Biochemist: This site on a thermonuclease family protein from a Deltaproteobacteria bacterium mixes hydrophobic side chains with charged groups and exposed loop backbone. How does a minibinder cover the greasy parts while satisfying the polar ones?

The target is: MCGPSSAVVSRIIDGDTIELENGLKVRYLMVNAPETTGGKNECYGSNAVMFNTDLVLNQTVELEYDVECQDRFGRTLAFVSVGGVEVNSLMIERGYGCLLHIPPDGADRLAEFKALESAAKTAKKGLWGQCDPIPCN

The starting binder is: QEVRESDRRLFRRYERYVRERLREMGLDELAEEVAERFRKAEGYSDASFDRLLVLAMRILSEARRRARR

Modelled complex:
Amino acid sequence: MCGPSSAVVSRIIDGDTIELENGLKVRYLMVNAPETTGGKNECYGSNAVMFNTDLVLNQTVELEYDVECQDRFGRTLAFVSVGGVEVNSLMIERGYGCLLHIPPDGADRLAEFKALESAAKTAKKGLWGQCDPIPCN
Amino acid sequence: QEVRESDRRLFRRYERYVRERLREMGLDELAEEVAERFRKAEGYSDASFDRLLVLAMRILSEARRRARR
């Protein structure tokens, strides 16, 4: 039990990180959105932030946890869904982030996520069609 | 760039998911409205589809919130 099974999102940190009403910071498993914090302004980063915001801010989301509860920065690691649609895979599928896999988390989902990223690259979705160089690799 | 066959399959998957979830909650008219908007979006740009997807997911999320009361 790494955290709640559902919660309201109170703040958007960046394209792959949110804050819940209880103050818990959640990092999307498998997703690396282009950076917009720490003095960085990578291509498509603001687009990823806006997509994330439009999708989850002030919404009730559902959280699924995998092996590790937190990363080294104390952020909760989760697959996050709104309306029963998983945000993590959607971000990859629509080109708002690159696949980031840090074992052991998400290992049994890796082939699925690789396929989503490959399809997004081929179709030139989001960052794959708008950025040169590609920001998150 | 226009909608591709793989995009049409994606649209149908999400449309079916949202429609079925709304119908499970007794919101059949809303489910049909969402489904119709997804069908019309097959010729749209990626950006237009993404906006529709966000709207549909917000509708479903609000429906679920109300059902928990």

Structural biologist: It approaches with its first and third helices. All the structures and binding outcomes here are computational estimates, and none has been measured.

Biochemist: What do the binder substitutions Asp7Asn and Asp46Glu do together?

Structural biologist: Predicted binding is about unchanged, so the starting design stays. In helix 1, Asn7 turns a salt bridge with target Lys125 into a hydrogen bond. In helix 3, the longer Glu46 stops packing against that lysine but forms salt bridges with both it and target Arg94. The gains and losses may cancel.

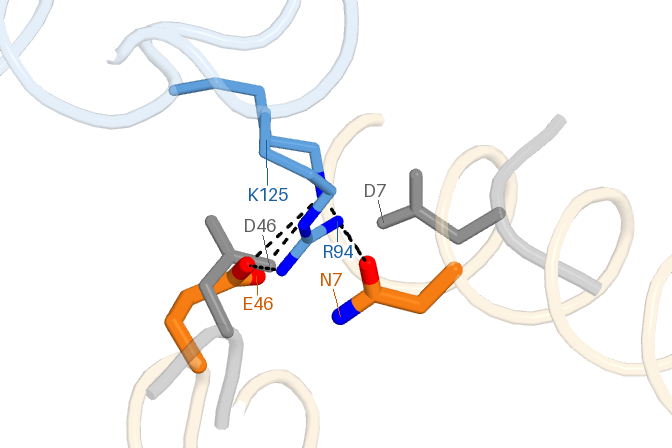
Asp46Glu and Asp7Asn beside target Arg94 and Lys125, with old side chains gray, new ones orange and target residues blue. These views use one predicted model apiece and draw its polar contacts as dashes; the description keeps to bonds found in a majority of the models.

Biochemist: What about Leu10Lys in helix 1?

Structural biologist: It is predicted to impair binding and is dropped. Leu10 rests against target Glu93 and Arg94. The variant cannot be placed reliably, but a positive charge may be unwelcome so near that arginine.

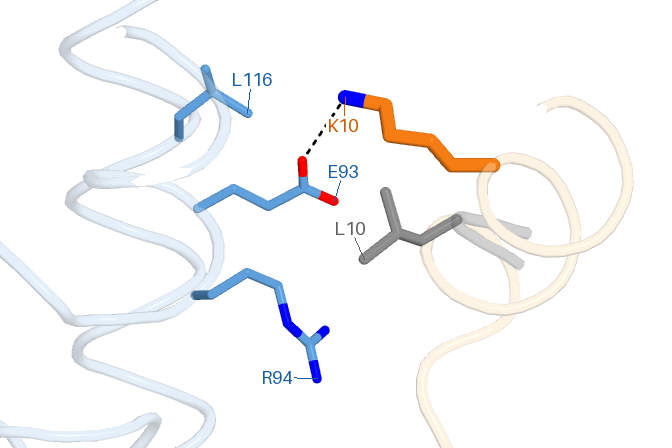
Leu10Lys with target Glu93, Arg94 and Leu116.

Biochemist: And Arg4Leu, Arg13Lys and Tyr14Lys in the same helix?

Structural biologist: This step is also predicted to impair binding. Originally, Arg4 only grazes the target, Arg13 pairs with target Glu93, and Tyr14 hydrogen-bonds to that glutamate while covering target Val85 and Leu90. Lysine may be a poor replacement for the ring, but the new arrangement is uncertain and no substitution can be singled out.

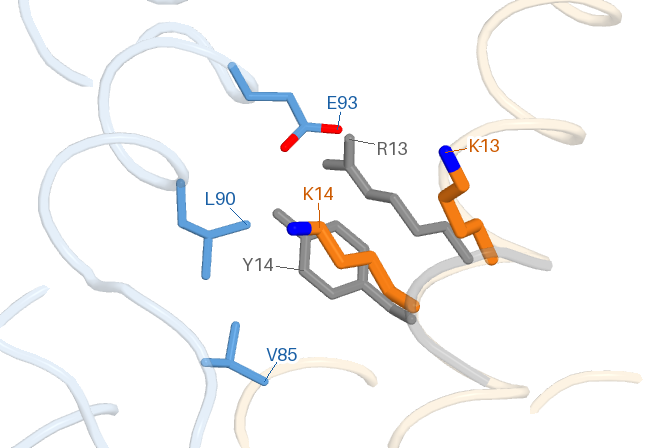
Tyr14Lys and Arg13Lys with target Val85, Leu90 and Glu93.

Biochemist: How does Met57Gln fare in helix 3?

Structural biologist: The prediction is impaired binding, so the starting design still stands. Met57 lies among target Leu55, Val82, Val85 and Leu90. Glutamine still touches the valines and adds a hydrogen bond to the Val82 backbone, while binder Tyr14 loses its bond to target Glu93. Burying an amide in this hydrophobic patch probably costs more than the new bond repays.

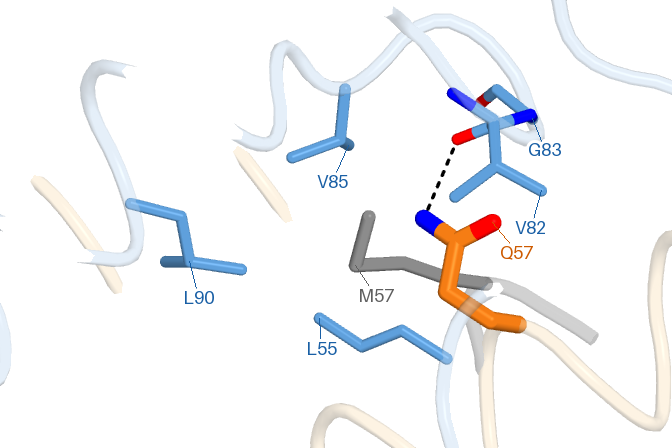
Met57Gln among target Leu55, Val82, Gly83, Val85 and Leu90.

Biochemist: What comes of Ser6His with Ser61Ala?

Structural biologist: The pair is predicted to improve binding and becomes the best design so far. Ser6 has no stable contact, whereas histidine reaches from helix 1 to target Ala119, Ala123 and Lys125. In helix 3, Ala61 gives up a hydrogen bond to target Gln59 and hardly meets the surface. The added packing is a plausible cause, though neither substitution appears alone.

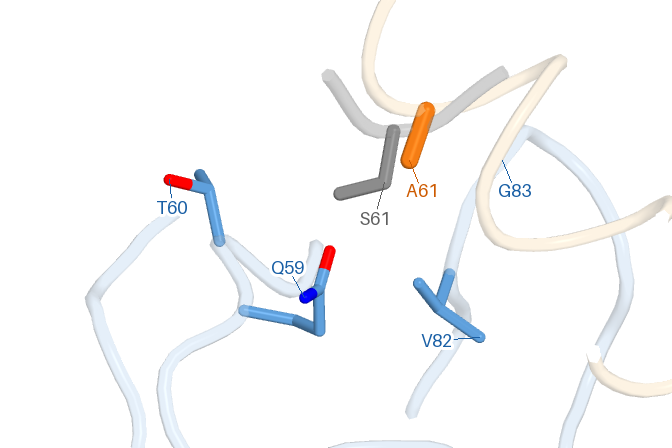
Ser61Ala near target Gln59, Thr60, Val82 and Gly83.

Biochemist: On that design, what does Arg64Met do?

Structural biologist: It improves predicted binding and is carried forward. Arg64, late in helix 3, forms a salt bridge with target Glu62 and lies against target Gly83. Methionine keeps only the glycine contact, so no new contact explains the gain. Perhaps an uncharged side chain sits more easily on this loop; exposed salt bridges often contribute little.

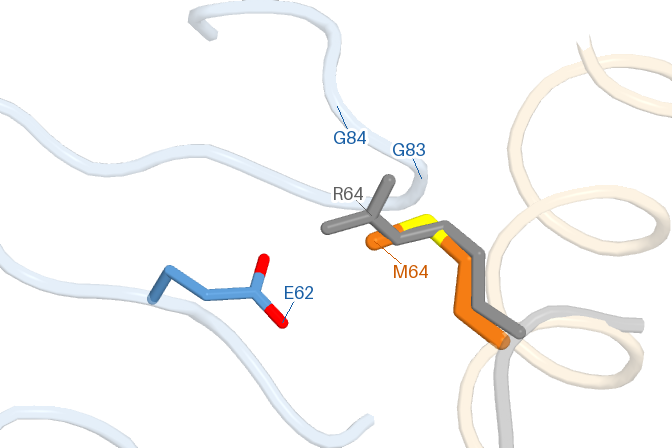
Arg64Met beside target Glu62, Gly83 and Gly84.

Biochemist: What about Phe49Leu, Asp50Leu and Val54Ile in helix 3?

Structural biologist: They are predicted to impair binding severely and are discarded. Beforehand, Phe49 leans on target Arg94, and Val54 meets target Phe51, Asp54 and Leu55. Binder Asp50 forms a salt bridge with target Arg94 and a hydrogen bond with target Tyr96. Leucine can make neither, which makes Asp50Leu a suspect, but the substitutions come together and yield no dependable structure.

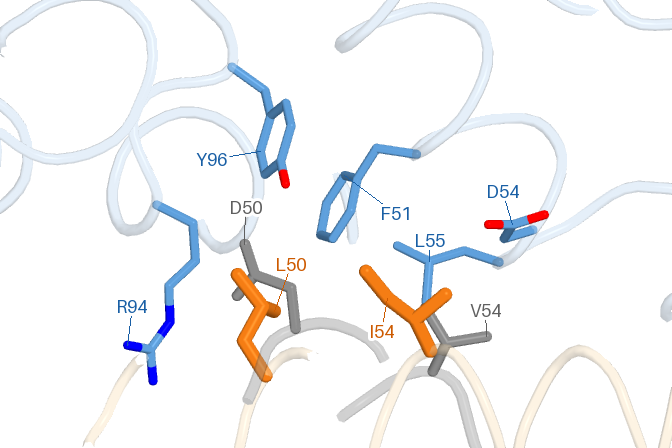
Asp50Leu and Val54Ile with target Phe51, Asp54, Leu55, Arg94 and Tyr96.

Biochemist: Suppose Arg13Ser is paired with Asp46Glu?

Structural biologist: Predicted binding is greatly impaired, and neither is kept. Ser13 loses the salt bridge to target Glu93. Glu46 retains its pairing with target Lys125 but exchanges the one with target Arg94 for a hydrogen bond to the target's Gly126 backbone. Since Asp46Glu is tolerated in the first step, losing Arg13 may matter more, although the backgrounds differ.

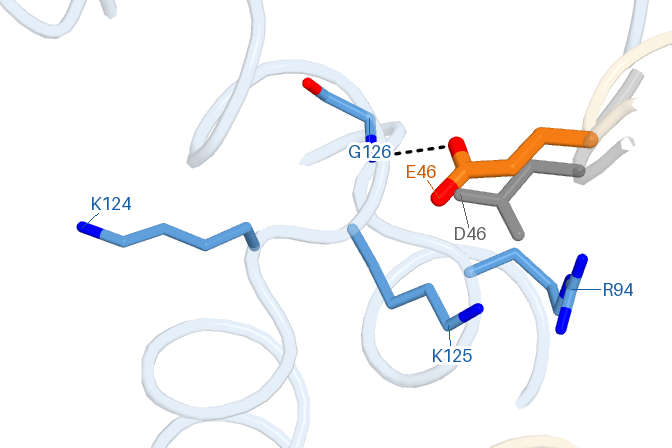
Asp46Glu with target Arg94, Lys124, Lys125 and Gly126.

Biochemist: And Met64Ile?

Structural biologist: It makes little difference to predicted binding, so methionine stays. Isoleucine rests on target Gly83 just as methionine does, suggesting that either nonpolar shape serves.

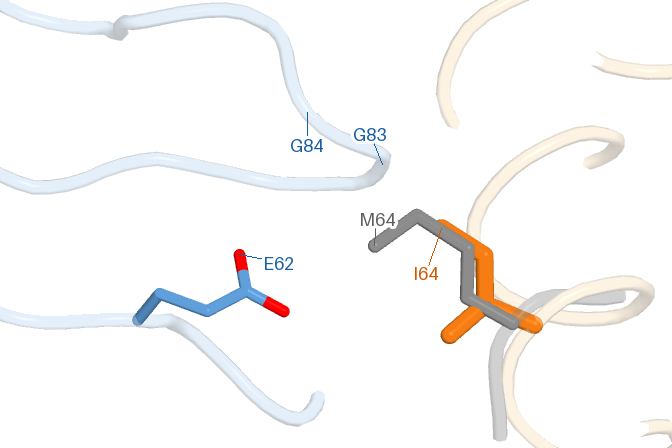
Met64Ile beside target Glu62, Gly83 and Gly84.

Biochemist: What happens with Leu10Phe and Tyr14Pro?

Structural biologist: A large impairment of binding is predicted, and the pair is dropped. Position 10 moves from target Glu93 and Arg94 to Val85, and Pro14 loses the tyrosine's hydrogen bond to Glu93. Binder Asp7 also parts from target Lys125. Proline lacks the backbone hydrogen that a helix needs, so it may distort helix 1 and shift its seating.

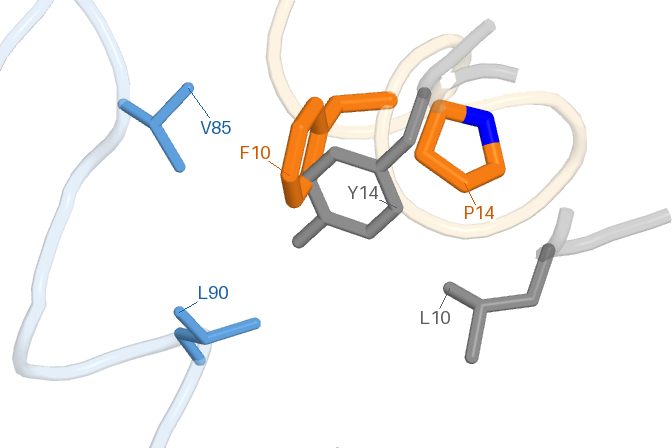
Leu10Phe and Tyr14Pro near target Val85 and Leu90, with the old binder overlaid on the new pose.

Biochemist: How about Glu2Pro, Val54Ala and Met57Leu?

Structural biologist: Together they are predicted to improve binding, giving a new best design so far. Position 2 makes no lasting contact either way. Ala54 keeps target Asp54 and Leu55 but leaves Phe51, while binder Leu57 keeps target Val82 and Val85 but leaves Leu55 and Leu90. Elsewhere, binder Tyr14 gains packing with target Leu90, binder Asp50 with target Arg94, and binder Tyr17 gains a hydrogen bond to the target's Gly83 backbone. Shorter side chains may let their neighbors settle closer, but the credit belongs to the set.

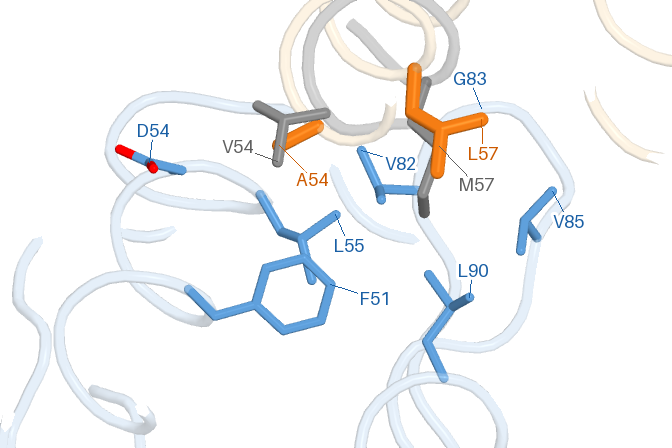
Met57Leu and Val54Ala with target Phe51, Asp54, Leu55, Val82, Val85 and Leu90.

Biochemist: From there, what do Phe49Asn and Leu60His do?

Structural biologist: They sharply impair predicted binding and are set aside. Asn49 scarcely reaches target Arg94, where the phenyl ring had packed. His60 stays on target Gly83 and adds a backbone hydrogen bond. Helix 1 gains contacts through His6 and Asp7, but its Arg13 and Tyr14 lose their bonds to target Glu93. Either substitution could be unsettling the wider interface.

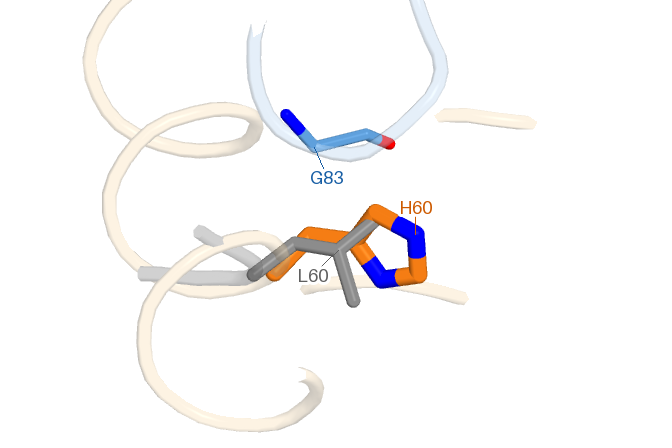
Leu60His against target Gly83.

Biochemist: What if Leu10Phe comes with Tyr14His?

Structural biologist: Binding is predicted to stay about level, so the best design so far is unchanged. Phe10 keeps leucine's contact with target Arg94 and adds Leu90 and Glu93, while His14 only brushes target Val85 and Leu90. The larger residue at 10 may compensate for the smaller one at 14. This also points toward proline as the trouble in the earlier pairing.

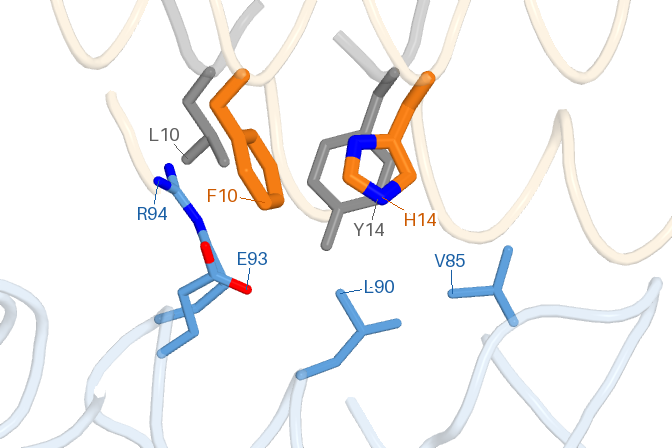
Leu10Phe and Tyr14His with target Val85, Leu90, Glu93 and Arg94.

Biochemist: And Tyr17Gly with Ala54Gly?

Structural biologist: That step is predicted to impair binding heavily and is not kept. In helix 1, Tyr17 hydrogen-bonds to the backbone of target Gly83 and Gly84 and lies against Val85; glycine does none of this, although binder Arg21 picks up target Gly84. Gly54 nearly loses touch with target Asp54 and Leu55. Both glycines remove packing surface and may loosen their helices.

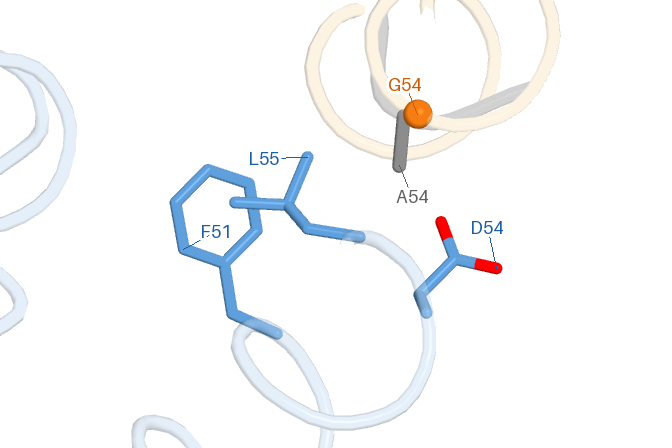
Ala54Gly near target Phe51, Asp54 and Leu55.

Biochemist: What does Arg65Glu do near the end of helix 3?

Structural biologist: Predicted binding hardly moves, and arginine stays. Glutamate packs against target Thr60, which arginine only skims, and binder Glu62 gains a hydrogen bond to target Gln59. These seem to be peripheral contacts of little value.

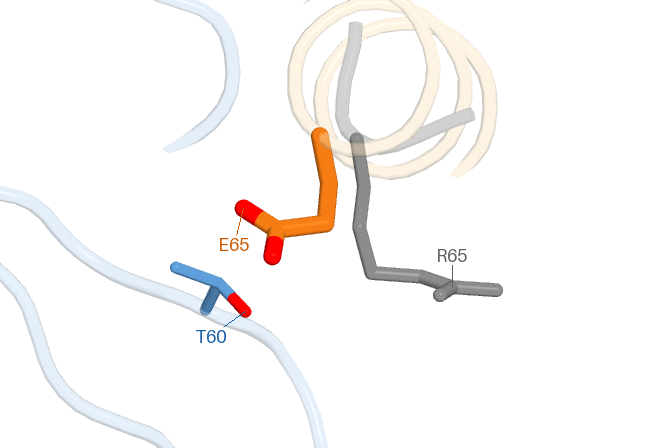
Arg65Glu beside target Thr60.

Biochemist: And Arg65Glu combined with Val3Ser and Arg23Lys?

Structural biologist: Again no real change in binding is predicted, so none is adopted. The same contacts appear around Glu65. In helix 1, Ser3 settles against target Ala123, which valine only grazes, and position 23 has no steady partner with either side chain.

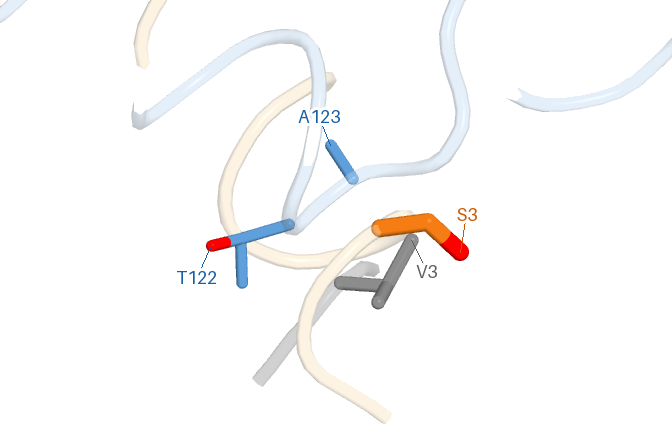
Val3Ser near target Thr122 and Ala123.

Biochemist: What about Arg51Ser with Leu57Met?

Structural biologist: They are predicted to impair binding and are dropped. Binder position 51, in helix 3, has only marginal contact with target Asp54 either way. Met57 keeps target Val85 but trades Val82 for Leu55, and binder Tyr17 loses its bond to the target's Gly83 backbone. That fits the idea that leucine helps the tyrosine seat, though an effect of Ser51 cannot be excluded.

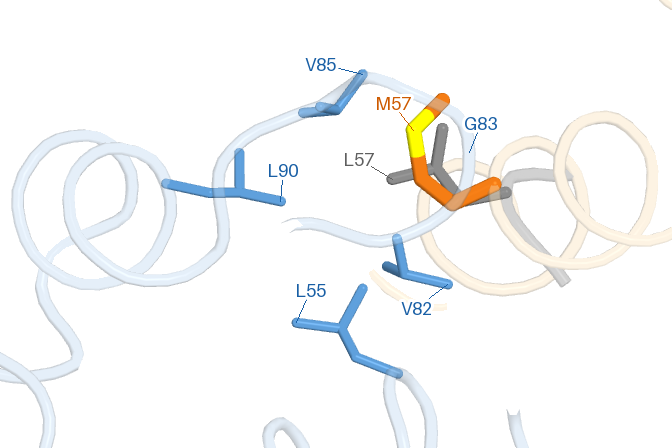
Leu57Met among target Leu55, Val82, Gly83, Val85 and Leu90.

Biochemist: Which design comes out best overall?

Structural biologist: The one carrying Glu2Pro, Ser6His, Val54Ala, Met57Leu, Ser61Ala and Arg64Met. It is predicted to bind far better than the start, with a confidently modelled interface.

Its sequence is: QPVREHDRRLFRRYERYVRERLREMGLDELAEEVAERFRKAEGYSDASFDRLLALALRILAEAMRRARR

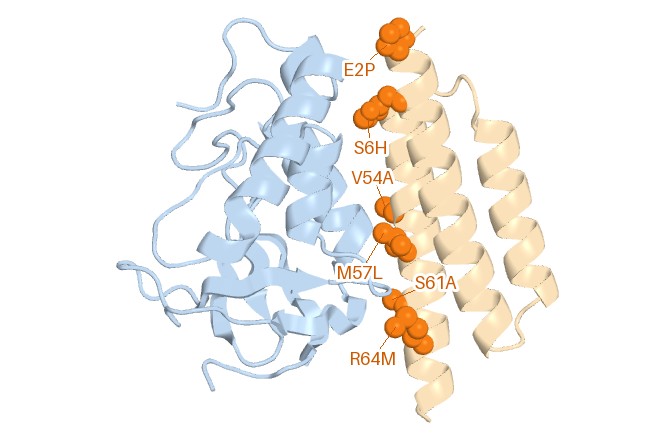
The whole final complex, with the target pale blue, the binder pale orange and side chains that differ from the start as orange spheres.

Biochemist: So what does this target want from a binder?

Structural biologist: The predictions favor compact nonpolar side chains on the hydrophobic patch: binder Ala54 against target Leu55, and binder Leu57 against target Val82 and Val85. Over target Gly83 they favor keeping Leu60, with methionine or isoleucine rather than arginine at 64. Binder Tyr17 supplies hydrogen bonds to that loop's backbone.

On the charged side, they favor keeping binder Asp7, Asp46 and Asp50 facing target Arg94 and Lys125, and binder Arg13 facing target Glu93. Bulky nonpolar residues at binder positions 10 and 49 cover target Arg94, with a ring at 14 near target Val85 and Leu90.

They disfavor lysine at 10 and glutamine at 57. Less certainly, because those substitutions come in groups, they disfavor proline or glycine within the contacting helices and the removal of Arg13, Phe49 or Asp50. An added hydrogen bond or rim contact does not by itself mean better predicted binding.